# An antibody Fv against a Mangrovibacterium sigma factor

The target was an RNA polymerase sigma factor (Sigma-70 family) from Mangrovibacterium, possibly one domain of it.

Target sequence: MLKEGNHDYFLWKRIKAGNGQAFQELYDRYADILFSFGMVYSRDRELVKDCIHDLIFDLYKYRKNLAENDNIRNYLFKSLKRKVLASAKKNLRLVYSENLTQETGNELRETDADENEDQQDQLSRINRLIGQLPEKQREILNLKFQLEMPYHEISGIMDISVESVRTSVYRSIKTIREQLEGKDMILFFVLMKEYSQLN

Starting Fv, numbered sequentially along each chain: VH: EVQLVQSGRGLVRPGGSLRLSCAASGFEDDDDLLSWVRQGPGMGLEWVSTILEIFESTYYVDSVKGRFTISRDNSKDTLFLHMTSLRAEDTAVYYCAKFRVGTPRRGDRDSWGQGTLVTVSS VL: DIVMTQSPSTLSASVGDRVTITCRASQSINSYLAWYQQKPGKAPKLLMYKASNLYTGVPSRFSGSGSGTEFTLTISSLQTDDFATYYCQKVTTDDLTFGPGTKVEIK

The predicted pose of the binder on its target:
């Protein structure tokens, strides 16, 4: 807890100074969690990896403009979110243009047919219910349960109050609980821990 | 390292009551399936109860429903099992446990208390 | 609802033997199954989570496989430290039921 804050503070100072070893340490420490975080916003693994490398490169390139920062994690997460979302929109437009003649609508409808035979009908139903939540609620749930972020960190990433984060989590859980009639809540919890980004 | 330290020990007559407690530094109420598991003499493990507080949900094995209550204190540092209407078949070593679902994060995924013997006899 | 069974209930083996323990669920639990090792007088220890993932610090001679309704725990070369009782546990429904256990004894 307190140990990580001290290490990040000194790491940040060395990064501002241009220390090459500090950038390697930053990458070694944060690359895995940054990848998991980026995957909340895009299923494209290579896009997320590229965004992480771009983030590290920009950090080096613009290091002299960095403010003193006690919360390096928040800075990295917010910067990565911006990069992934911007890059995903560009890729979506490219795919849309390329697929104008390929839009047959077959890919989604075939997946739905498997519901009736799948031994995972409970999982599929809960996934659909989660997917029907408002986009901000889904984002908060992914950060809270999949990435196990504390409320104050989510608050900083999304620029909303801690109380708004708590309320959104409560509201999302209440909505799903009502639709499940209070059943299968441990399975819902399991799916929250493994939930991936929704388009 | 999260350590679960149990307190309480029970020799009690049939029909009696007992409360077991389990203290842990760093209980995370949002991430953990906090549970009680028991093991009778020469028997296998039996899940007894789980609390998932953020979902306002408690669960019990059928044999203890209506007799046992799982709860946490206001500080969230202590897990309780309140047992009433105790029977001879409730005689067991009771473990508190923290079960984690999905991919483990850094650090300890599961933690178990040392066990507390509850003996129900006349 | 979901009944967990294990086979065999008891197994006699020698050091160096390959040991396989089976756990079955009455309905699919996908891969949400854990394996535990317990020695007499001690609390259980986690070996495997999510069916096939080795927990930190567990020797690589342990492996797990399976999904749906049938799961196996394998010890590739039994060691003296491995004589114990092994339990599976489902972690996906509103009850966290354990299997009845498999005792591995010295032959």
């Amino acid at each position: 807890m307190l140990k990580e804050g001290n290490h990040d503070y000194f790491l940040w100072k060395r990064i501002k100074a241009g220390n090459g070893q500090a950038f390697q340490e930053l990458y070694d420490r944060y690359a895995d969690i940054l990848f998991s975080f980026g995957m909340v916003y895009s299923r494209d693994r290579e896009l997320v990896k590229d965004c992480i490398h771009d983030l590290i490169f920009d950090l080096y390139k613009y290091r002299k403009n960095l403010a003193e920062n006690d919360n390096i994690r928040n800075y990295l997460f917010k910067s990565l979110k911006r990069k992934v979302l911007a890059s995903a929109k560009k890729n979506l437009r490219l795919v849309y243009s390329e697929n104008l003649t390929q839009e047959t609508g077959n890919e989604l409808r075939e997946t739905d047919a498997d519901e009736n035979e799948d031994q995972q009908d409970q999982l599929s139903r809960i996934n659909r219910l989660i997917g029907q939540l408002p986009e901000k609620q889904r984002e908060i749930l992914n950060l809270k349960f999949q990435l196990e972020m504390p409320y104050h960190e989510i608050s900083g990433i999304m620029d909303i109050s801690v109380e708004s984060v708590r309320t959104s989590v409560y509201r999302s859980i209440k909505t799903i609980r009502e639709q499940l009639e209070g059943k299968d809540m441990i399975l819902f919890f399991v799916l929250m821990k493994e939930y991936s980004q929704l388009n | 390292e999260v350590q679960l330290v149990q307190s309480g020990r029970g020799l009690v007559r049939p029909g009696g009551s007992l409360r077991l407690s389990c203290a842990a530094s760093g209980f995370e109420d949002d991430d953990d399936l906090l549970s009680w598991v028991r093991q009778g003499p020469g028997m296998g493990l039996e899940w007894v109860s789980t609390i998932l507080e953020i979902f306002e949900s408690t669960y019990y094995v059928d044999s203890v429903k209506g007799r046992f209550t799982i709860s946490r204190d206001n500080s969230k540092d202590t897990l309780f099992l309140h047992m009433t209407s105790l029977r001879a078949e409730d005689t067991a070593v009771y473990y508190c446990a923290k079960f984690r679902v999905g991919t483990p994060r850094r650090g300890d995924r599961d933690s178990w208390g040392q066990g507390t013997l509850v003996t129900v006899s006349s | 609802d979901i009944v967990m069974t294990q086979s065999p209930s008891t197994l006699s083996a020698s050091v160096g033997d390959r040991v396989t323990i089976t756990c079955r669920a009455s309905q699919s639990i996908n891969s949400y199954l854990a394996w535990y090792q317990q020695k007499p007088g001690k609390a259980p220890k986690l070996l495997m989570y999510k069916a096939s993932n080795l927990y930190t610090g567990v020797p690589s001679r342990f492996s797990g496989s399976g999904s749906g309704t049938e799961f196996t725990l394998t010890i590739s070369s039994l060691q003296t430290d491995d004589f114990a009782t092994y339990y599976c546990q489902k972690v996906t429904t509103d009850d966290l039921t354990f299997g009845p256990g498999t005792k591995v004894e010295i032959k």

All structures and binding outcomes here came from computational prediction, and none was measured.

## The heavy loops and the light-chain edge

The first variant, heavy Ser57→Thr + heavy Arg100→Lys + light Thr92→Val, was predicted to bind about as tightly as the starting design, which remained the baseline. Heavy Thr57 hydrogen-bonded to target Arg177 and settled against target Met185, while light Val92 leaned on target Leu187. Heavy Lys100, however, lost the arginine's salt bridge to target Glu148. The gains and the loss may have cancelled.

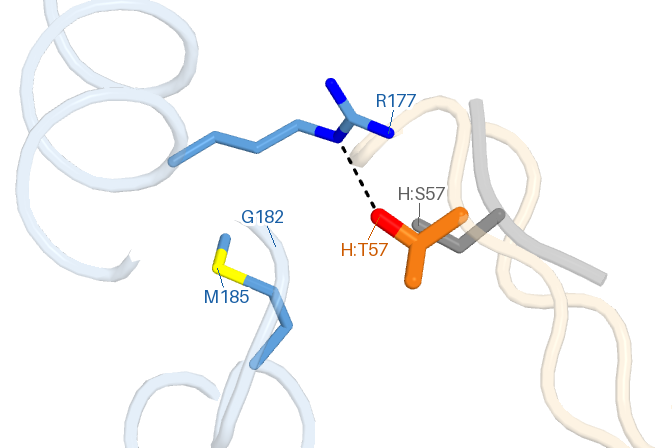
Heavy Ser57→Thr near target Arg177, Gly182 and Met185, with the old side chain gray, the new one orange and target residues blue. Here and below, any dashes link polar atoms that lie close in one sampled model; only those that persist from model to model count as bonds in the text.

Heavy Leu52→Phe + heavy Ile54→Tyr + light Tyr32→Lys underperformed badly in silico. The Fv could not be placed reliably, so only the old contacts offered clues. Heavy Leu52 had rested on target Phe189, heavy Ile54 on target Phe145 and Ile173, and light Tyr32 on target Val190 and Glu194. Larger rings may have crowded the heavy-chain contacts, and lysine would have been a poor substitute for an aromatic face against valine.

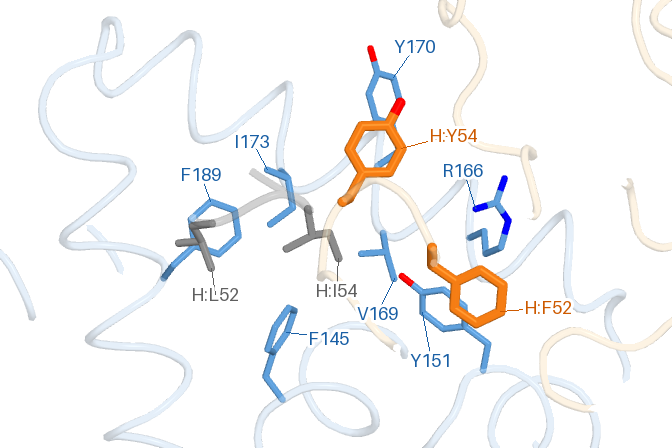
Heavy Ile54→Tyr and Leu52→Phe, with target Phe145, Ile173 and Phe189.

Predicted affinity was also far lower for heavy Asp31→Asn + heavy Leu52→Phe + light Thr93→Val, again without a dependable docking arrangement. Neutralizing heavy Asp31 removed the charge that had paired with target Lys193, while light Thr93 had only grazed target Ile186. Heavy Phe52, shared with the previous variant, was a suspect, though it was never tried alone.

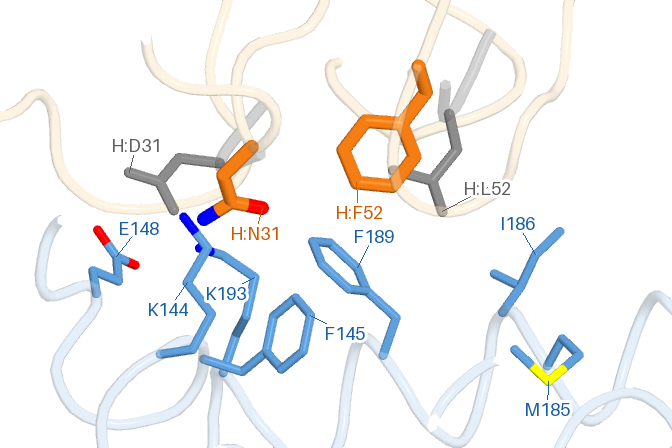
Heavy Asp31→Asn and Leu52→Phe, with target Glu148, Phe189 and Lys193.

## CDR-L3 and CDR-H1

Heavy Pro104→Arg + light Thr92→Lys + light Asp94→Asn outperformed the baseline in silico and replaced it. Heavy Arg104 hydrogen-bonded to target Ser196, where proline had made no lasting contact. Light Lys92 lay against target Leu187 and formed a main-chain hydrogen bond with it.

Light Asn94 kept the aspartate's hydrogen bonds to the backbone of target Met185 and Ile186, without holding a negative charge beside target Asp184. An amide is a sensible way to preserve polar contacts while relieving repulsion, but the credit could not be divided among these swaps.

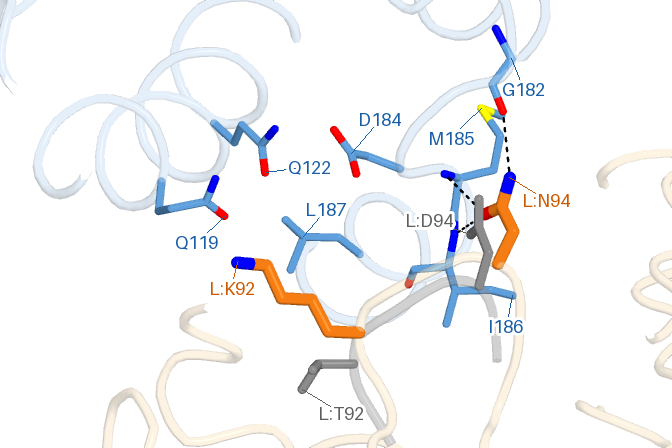
Light Asp94→Asn and Thr92→Lys, with target Asp184, Met185, Ile186 and Leu187.

Heavy Asp32→Gln, made alone, was predicted to bind more tightly and became the next baseline. The aspartate had no persistent partner, and the glutamine only brushed target Phe189, although heavy Glu56 now reached target Tyr170. These contacts explained little. Removing a charge from an acidic loop near a hydrophobic surface may have helped.

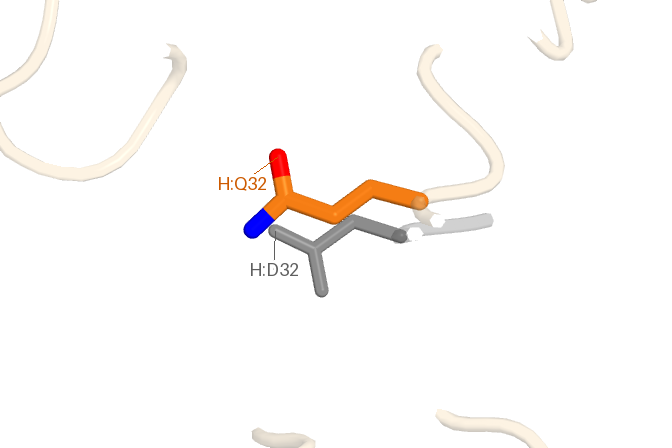
Heavy Asp32→Gln, with no target residue close enough to be drawn.

## Around the target's Phe145 and Phe189

With heavy Leu52→Trp + heavy Val101→Phe + heavy Arg104→Met, predicted affinity fell sharply. Both new rings touched target Ile186 and Phe189, but heavy position 101 let go of target Val190 and Lys193, and heavy Met104 found no stable partner. The Fv shifted, breaking the salt bridges from heavy Asp30 to target Lys144 and from heavy Asp31 to target Lys193, though heavy Asp29 picked up the former. The added bulk probably did not fit in the old orientation.

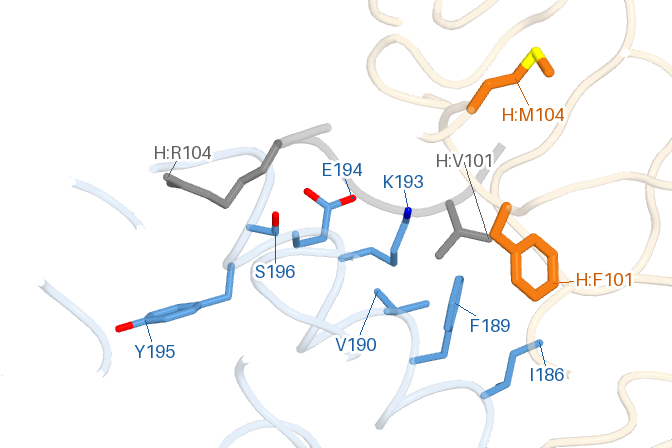
Heavy Val101→Phe and Arg104→Met, with target Ile186, Phe189, Val190 and Lys193.

The variant carrying heavy Asp30→Leu + heavy Ile54→Asp + light Ser28→Tyr was predicted to bind far more weakly, and its position on the target was uncertain. Heavy Asp30 had paired with target Lys144 and hydrogen-bonded to target Tyr151, neither of which a leucine side chain can do. Heavy Asp54 brought charge to where isoleucine had met target Phe145 and Val169, and light Tyr28 replaced a small hydrogen-bonding partner of target Gln119. Any of these could have been costly.

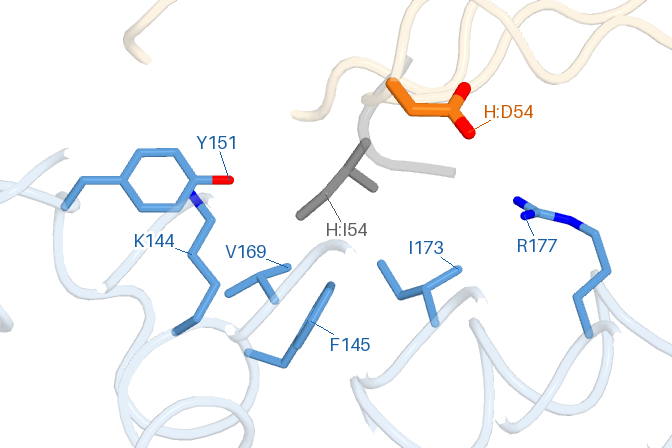
Heavy Ile54→Asp laid onto the earlier design's pose, with target Lys144, Phe145 and Val169.

## CDR-H3 and the rim of CDR-H2

Heavy Leu52→Ile + heavy Arg105→Phe left predicted affinity essentially unchanged, and the baseline stood. Isoleucine, the same size as leucine, kept the contact with target Phe189. Heavy Phe105 spread across target Asp32, Ile33, Ser36 and Leu147 and made a backbone hydrogen bond to target Glu148, whereas arginine had merely skimmed target Ser36. A broader footprint at this edge brought no net benefit.

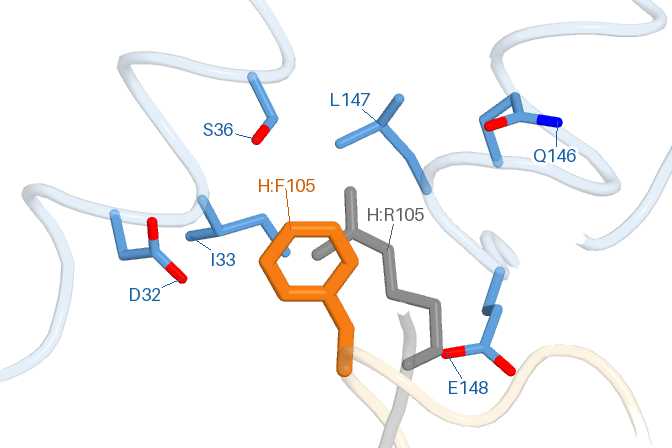
Heavy Arg105→Phe, with the old binder laid onto the new pose, near target Asp32, Ile33, Ser36 and Leu147.

Heavy Gly107→Arg on its own performed on a par with the baseline in silico and was not kept. Glycine had stayed clear of the target, and arginine made only glancing contact with target Glu148. The charges were complementary, but no salt bridge formed.

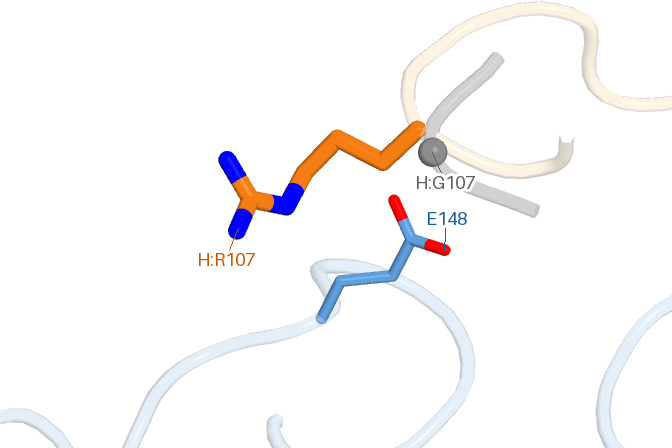
Heavy Gly107→Arg near target Glu148.

Predicted affinity was higher for heavy Ser57→Asp + heavy Asp108→Trp, and both swaps were carried forward. Heavy Asp57 turned a faint contact with target Arg177 into a salt bridge. At heavy 108, an aspartate uncomfortably near target Glu148 gave way to a tryptophan lying against target Val190. Heavy Phe55 also gained target Met192. Each swap matched its surroundings better, so either or both could have contributed.

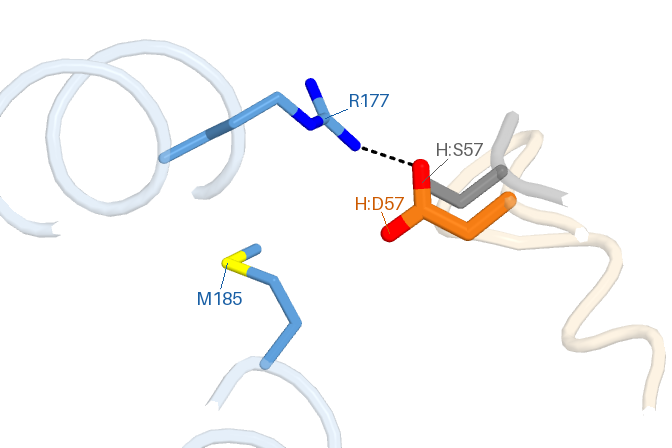
Heavy Ser57→Asp near target Arg177 and Met185.

## The CDR-H2 tip and its neighbours

Heavy Phe55→Pro + heavy Gly102→Thr underperformed by a wide margin in silico and gave no trustworthy complex. Heavy Phe55 had nestled among target Ile173, Met185, Phe188, Phe189 and Met192, with its backbone hydrogen-bonded to target Arg177. Proline offers much less surface and constrains the loop. Heavy Gly102 had scarcely reached target Lys193, though losing its flexibility may also have mattered.

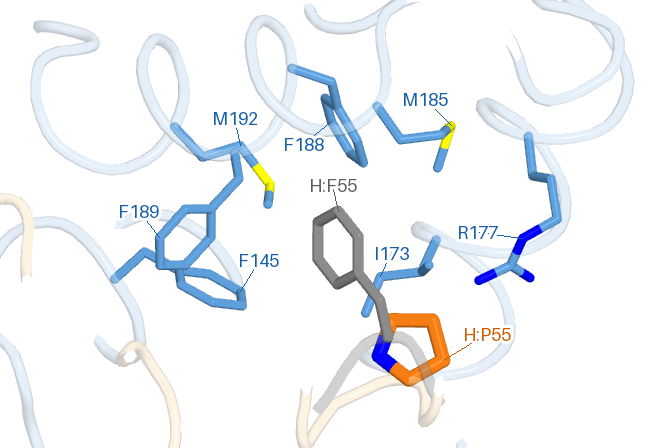
Heavy Phe55→Pro laid onto the earlier design's pose, with target Ile173, Met185, Phe188, Phe189 and Met192.

Heavy Phe55→Leu + heavy Gly107→Arg was predicted to bind much more weakly. The leucine kept target Ile173 but left the rest of the hydrophobic pocket, lying instead along target Tyr170, Lys174 and Arg177. Heavy Arg107 engaged nothing consistently, and heavy Arg100 lost its salt bridge to target Glu148. Since heavy Arg107 had been neutral on the previous baseline, the missing ring was the likelier cause.

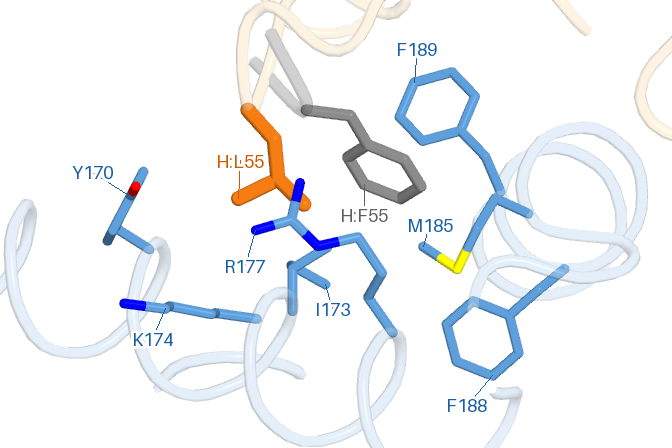
Heavy Phe55→Leu, with target Tyr170, Ile173, Lys174, Arg177 and Phe189.

For heavy Asp31→Ala + heavy Arg105→Phe, predicted affinity dropped steeply. Heavy Asp31 had lain against target Phe145 and Phe189 while pairing with target Lys193, whereas alanine reached only target Met192. Heavy Phe105 retained just target Ser36. The Fv moved, and heavy Leu33 and Leu52 came off target Phe189. Because heavy Phe105 had been tolerated in an earlier variant, I suspected that the aspartate helped hold the orientation.

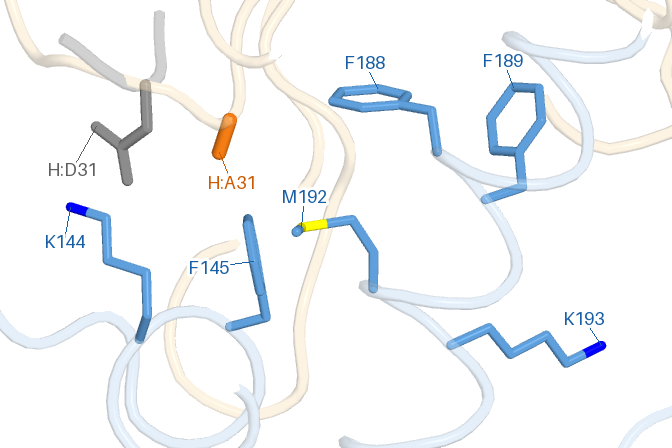
Heavy Asp31→Ala, with target Phe145, Phe189, Met192 and Lys193.

Heavy Phe55→Leu + heavy Gly107→Arg + light Val91→Ile fell far short of the baseline in silico. Heavy Leu55 again sat along target Tyr170, Ile173, Lys174 and Arg177, and heavy Arg107 remained unengaged. Light Ile91 traded marginal contacts with target Ile186 and Val190 for an equally marginal one with target Leu187. Neither this nor a new hydrogen bond from heavy Trp108 to target Glu194 made up for the vacated pocket.

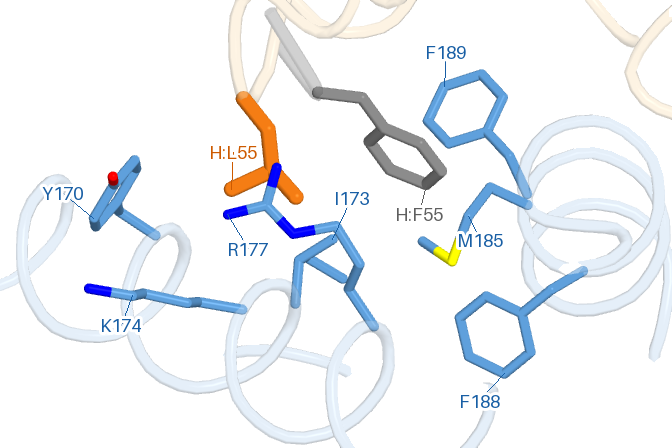
Heavy Phe55→Leu, with target Tyr170, Ile173, Arg177 and Phe188.

## CDR-H3 near the target's Glu148

Heavy Leu52→Ile + heavy Arg100→Phe + heavy Arg105→Phe was predicted to bind more weakly than the baseline. Heavy Ile52 held target Phe189 and added target Ile186, but heavy Phe105 only grazed target Ser36. Heavy Phe100 gave up the salt bridge to target Glu148 for fleeting contact with target Val190 and Lys193.

The swaps at heavy 52 and 105 had been neutral together on an earlier baseline, which pointed toward position 100. Yet the variant with lysine there had lost the same bridge at no net cost, so the ring's shape or lack of charge may have mattered too.

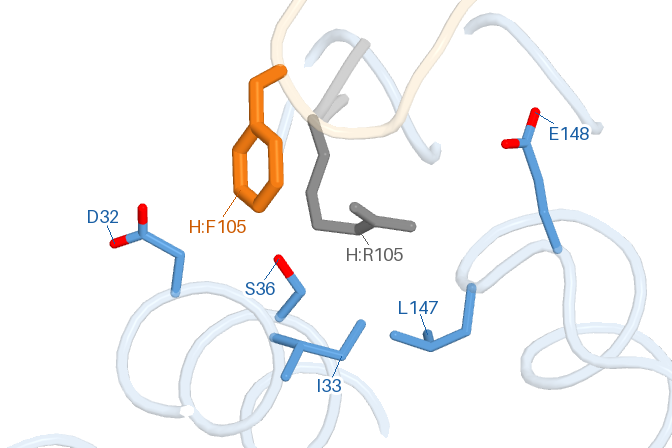
Heavy Arg105→Phe, with target Ile33, Ser36 and Leu147.

Predicted affinity was much lower with heavy Leu52→Tyr + heavy Thr103→Arg + light Lys92→Ile. Heavy Tyr52 left target Phe189 for Met185. Heavy Arg103 made only a backbone hydrogen bond to target Glu148, where threonine had fitted against target Gln146, Glu148 and Lys193. Light Ile92 lost the main-chain bond to target Leu187. The Fv shifted and heavy Asp30 parted from target Lys144. Once more an aromatic at heavy 52 accompanied a large loss, consistent with limited room there.

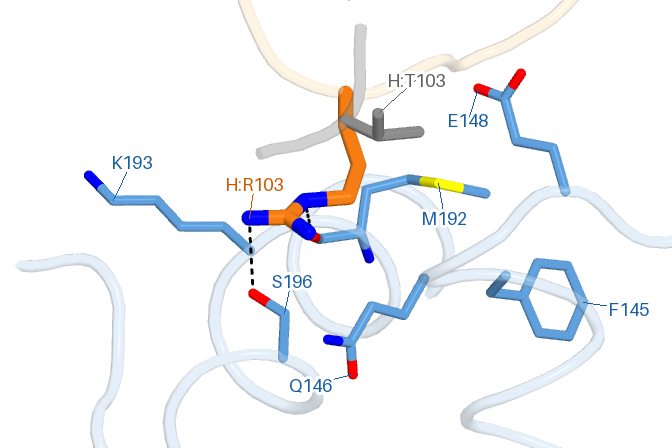
Heavy Thr103→Arg, with target Gln146, Glu148 and Lys193.

## The assembled interface

The best design combined heavy Asp32→Gln + heavy Ser57→Asp + heavy Pro104→Arg + heavy Asp108→Trp + light Thr92→Lys + light Asp94→Asn. It was predicted to bind far more tightly than the starting Fv, with a confidently modelled interface.

Final sequence: VH: EVQLVQSGRGLVRPGGSLRLSCAASGFEDDDQLLSWVRQGPGMGLEWVSTILEIFEDTYYVDSVKGRFTISRDNSKDTLFLHMTSLRAEDTAVYYCAKFRVGTRRRGWRDSWGQGTLVTVSS VL: DIVMTQSPSTLSASVGDRVTITCRASQSINSYLAWYQQKPGKAPKLLMYKASNLYTGVPSRFSGSGSGTEFTLTISSLQTDDFATYYCQKVKTNDLTFGPGTKVEIK

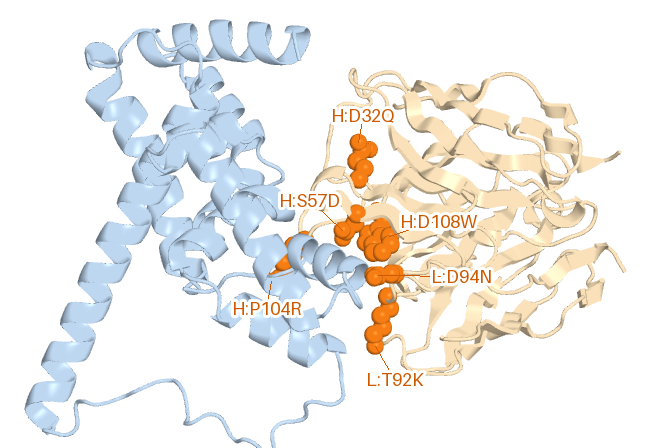
The whole final complex, with the target pale blue, the binder pale orange and side chains that differ from the start as orange spheres.

## What the target wants from a binder

The predictions favored a closely fitted hydrophobic center. Heavy 55 was best as phenylalanine, filling the pocket lined by target Ile173, Met185, Phe188, Phe189 and Met192. Around it they favored aliphatic side chains: leucine or isoleucine at heavy 52 and valine at heavy 101 against target Phe189, and isoleucine at heavy 54 against target Phe145. Heavy Trp108 and light Tyr32 covered target Val190.

At the rim, the favored designs had aspartates at heavy 30, 31 and 57, facing target Lys144, Lys193 and Arg177 respectively, and CDR-H3 arginines facing target Glu148. Light Lys92 and Asn94 held the target backbone around Met185 to Leu187. The one gain traced to a single swap came from neutral glutamine at heavy 32.

The predictions argued against aromatics at heavy 52, shrinking heavy 55, putting charge at heavy 54 and removing the paired CDR-H1 aspartates, although all of these were seen only in combination with other swaps. Acids beside target Asp184 or Glu148 also looked worth avoiding unless, like heavy Asp31, they had a salt-bridge partner of their own.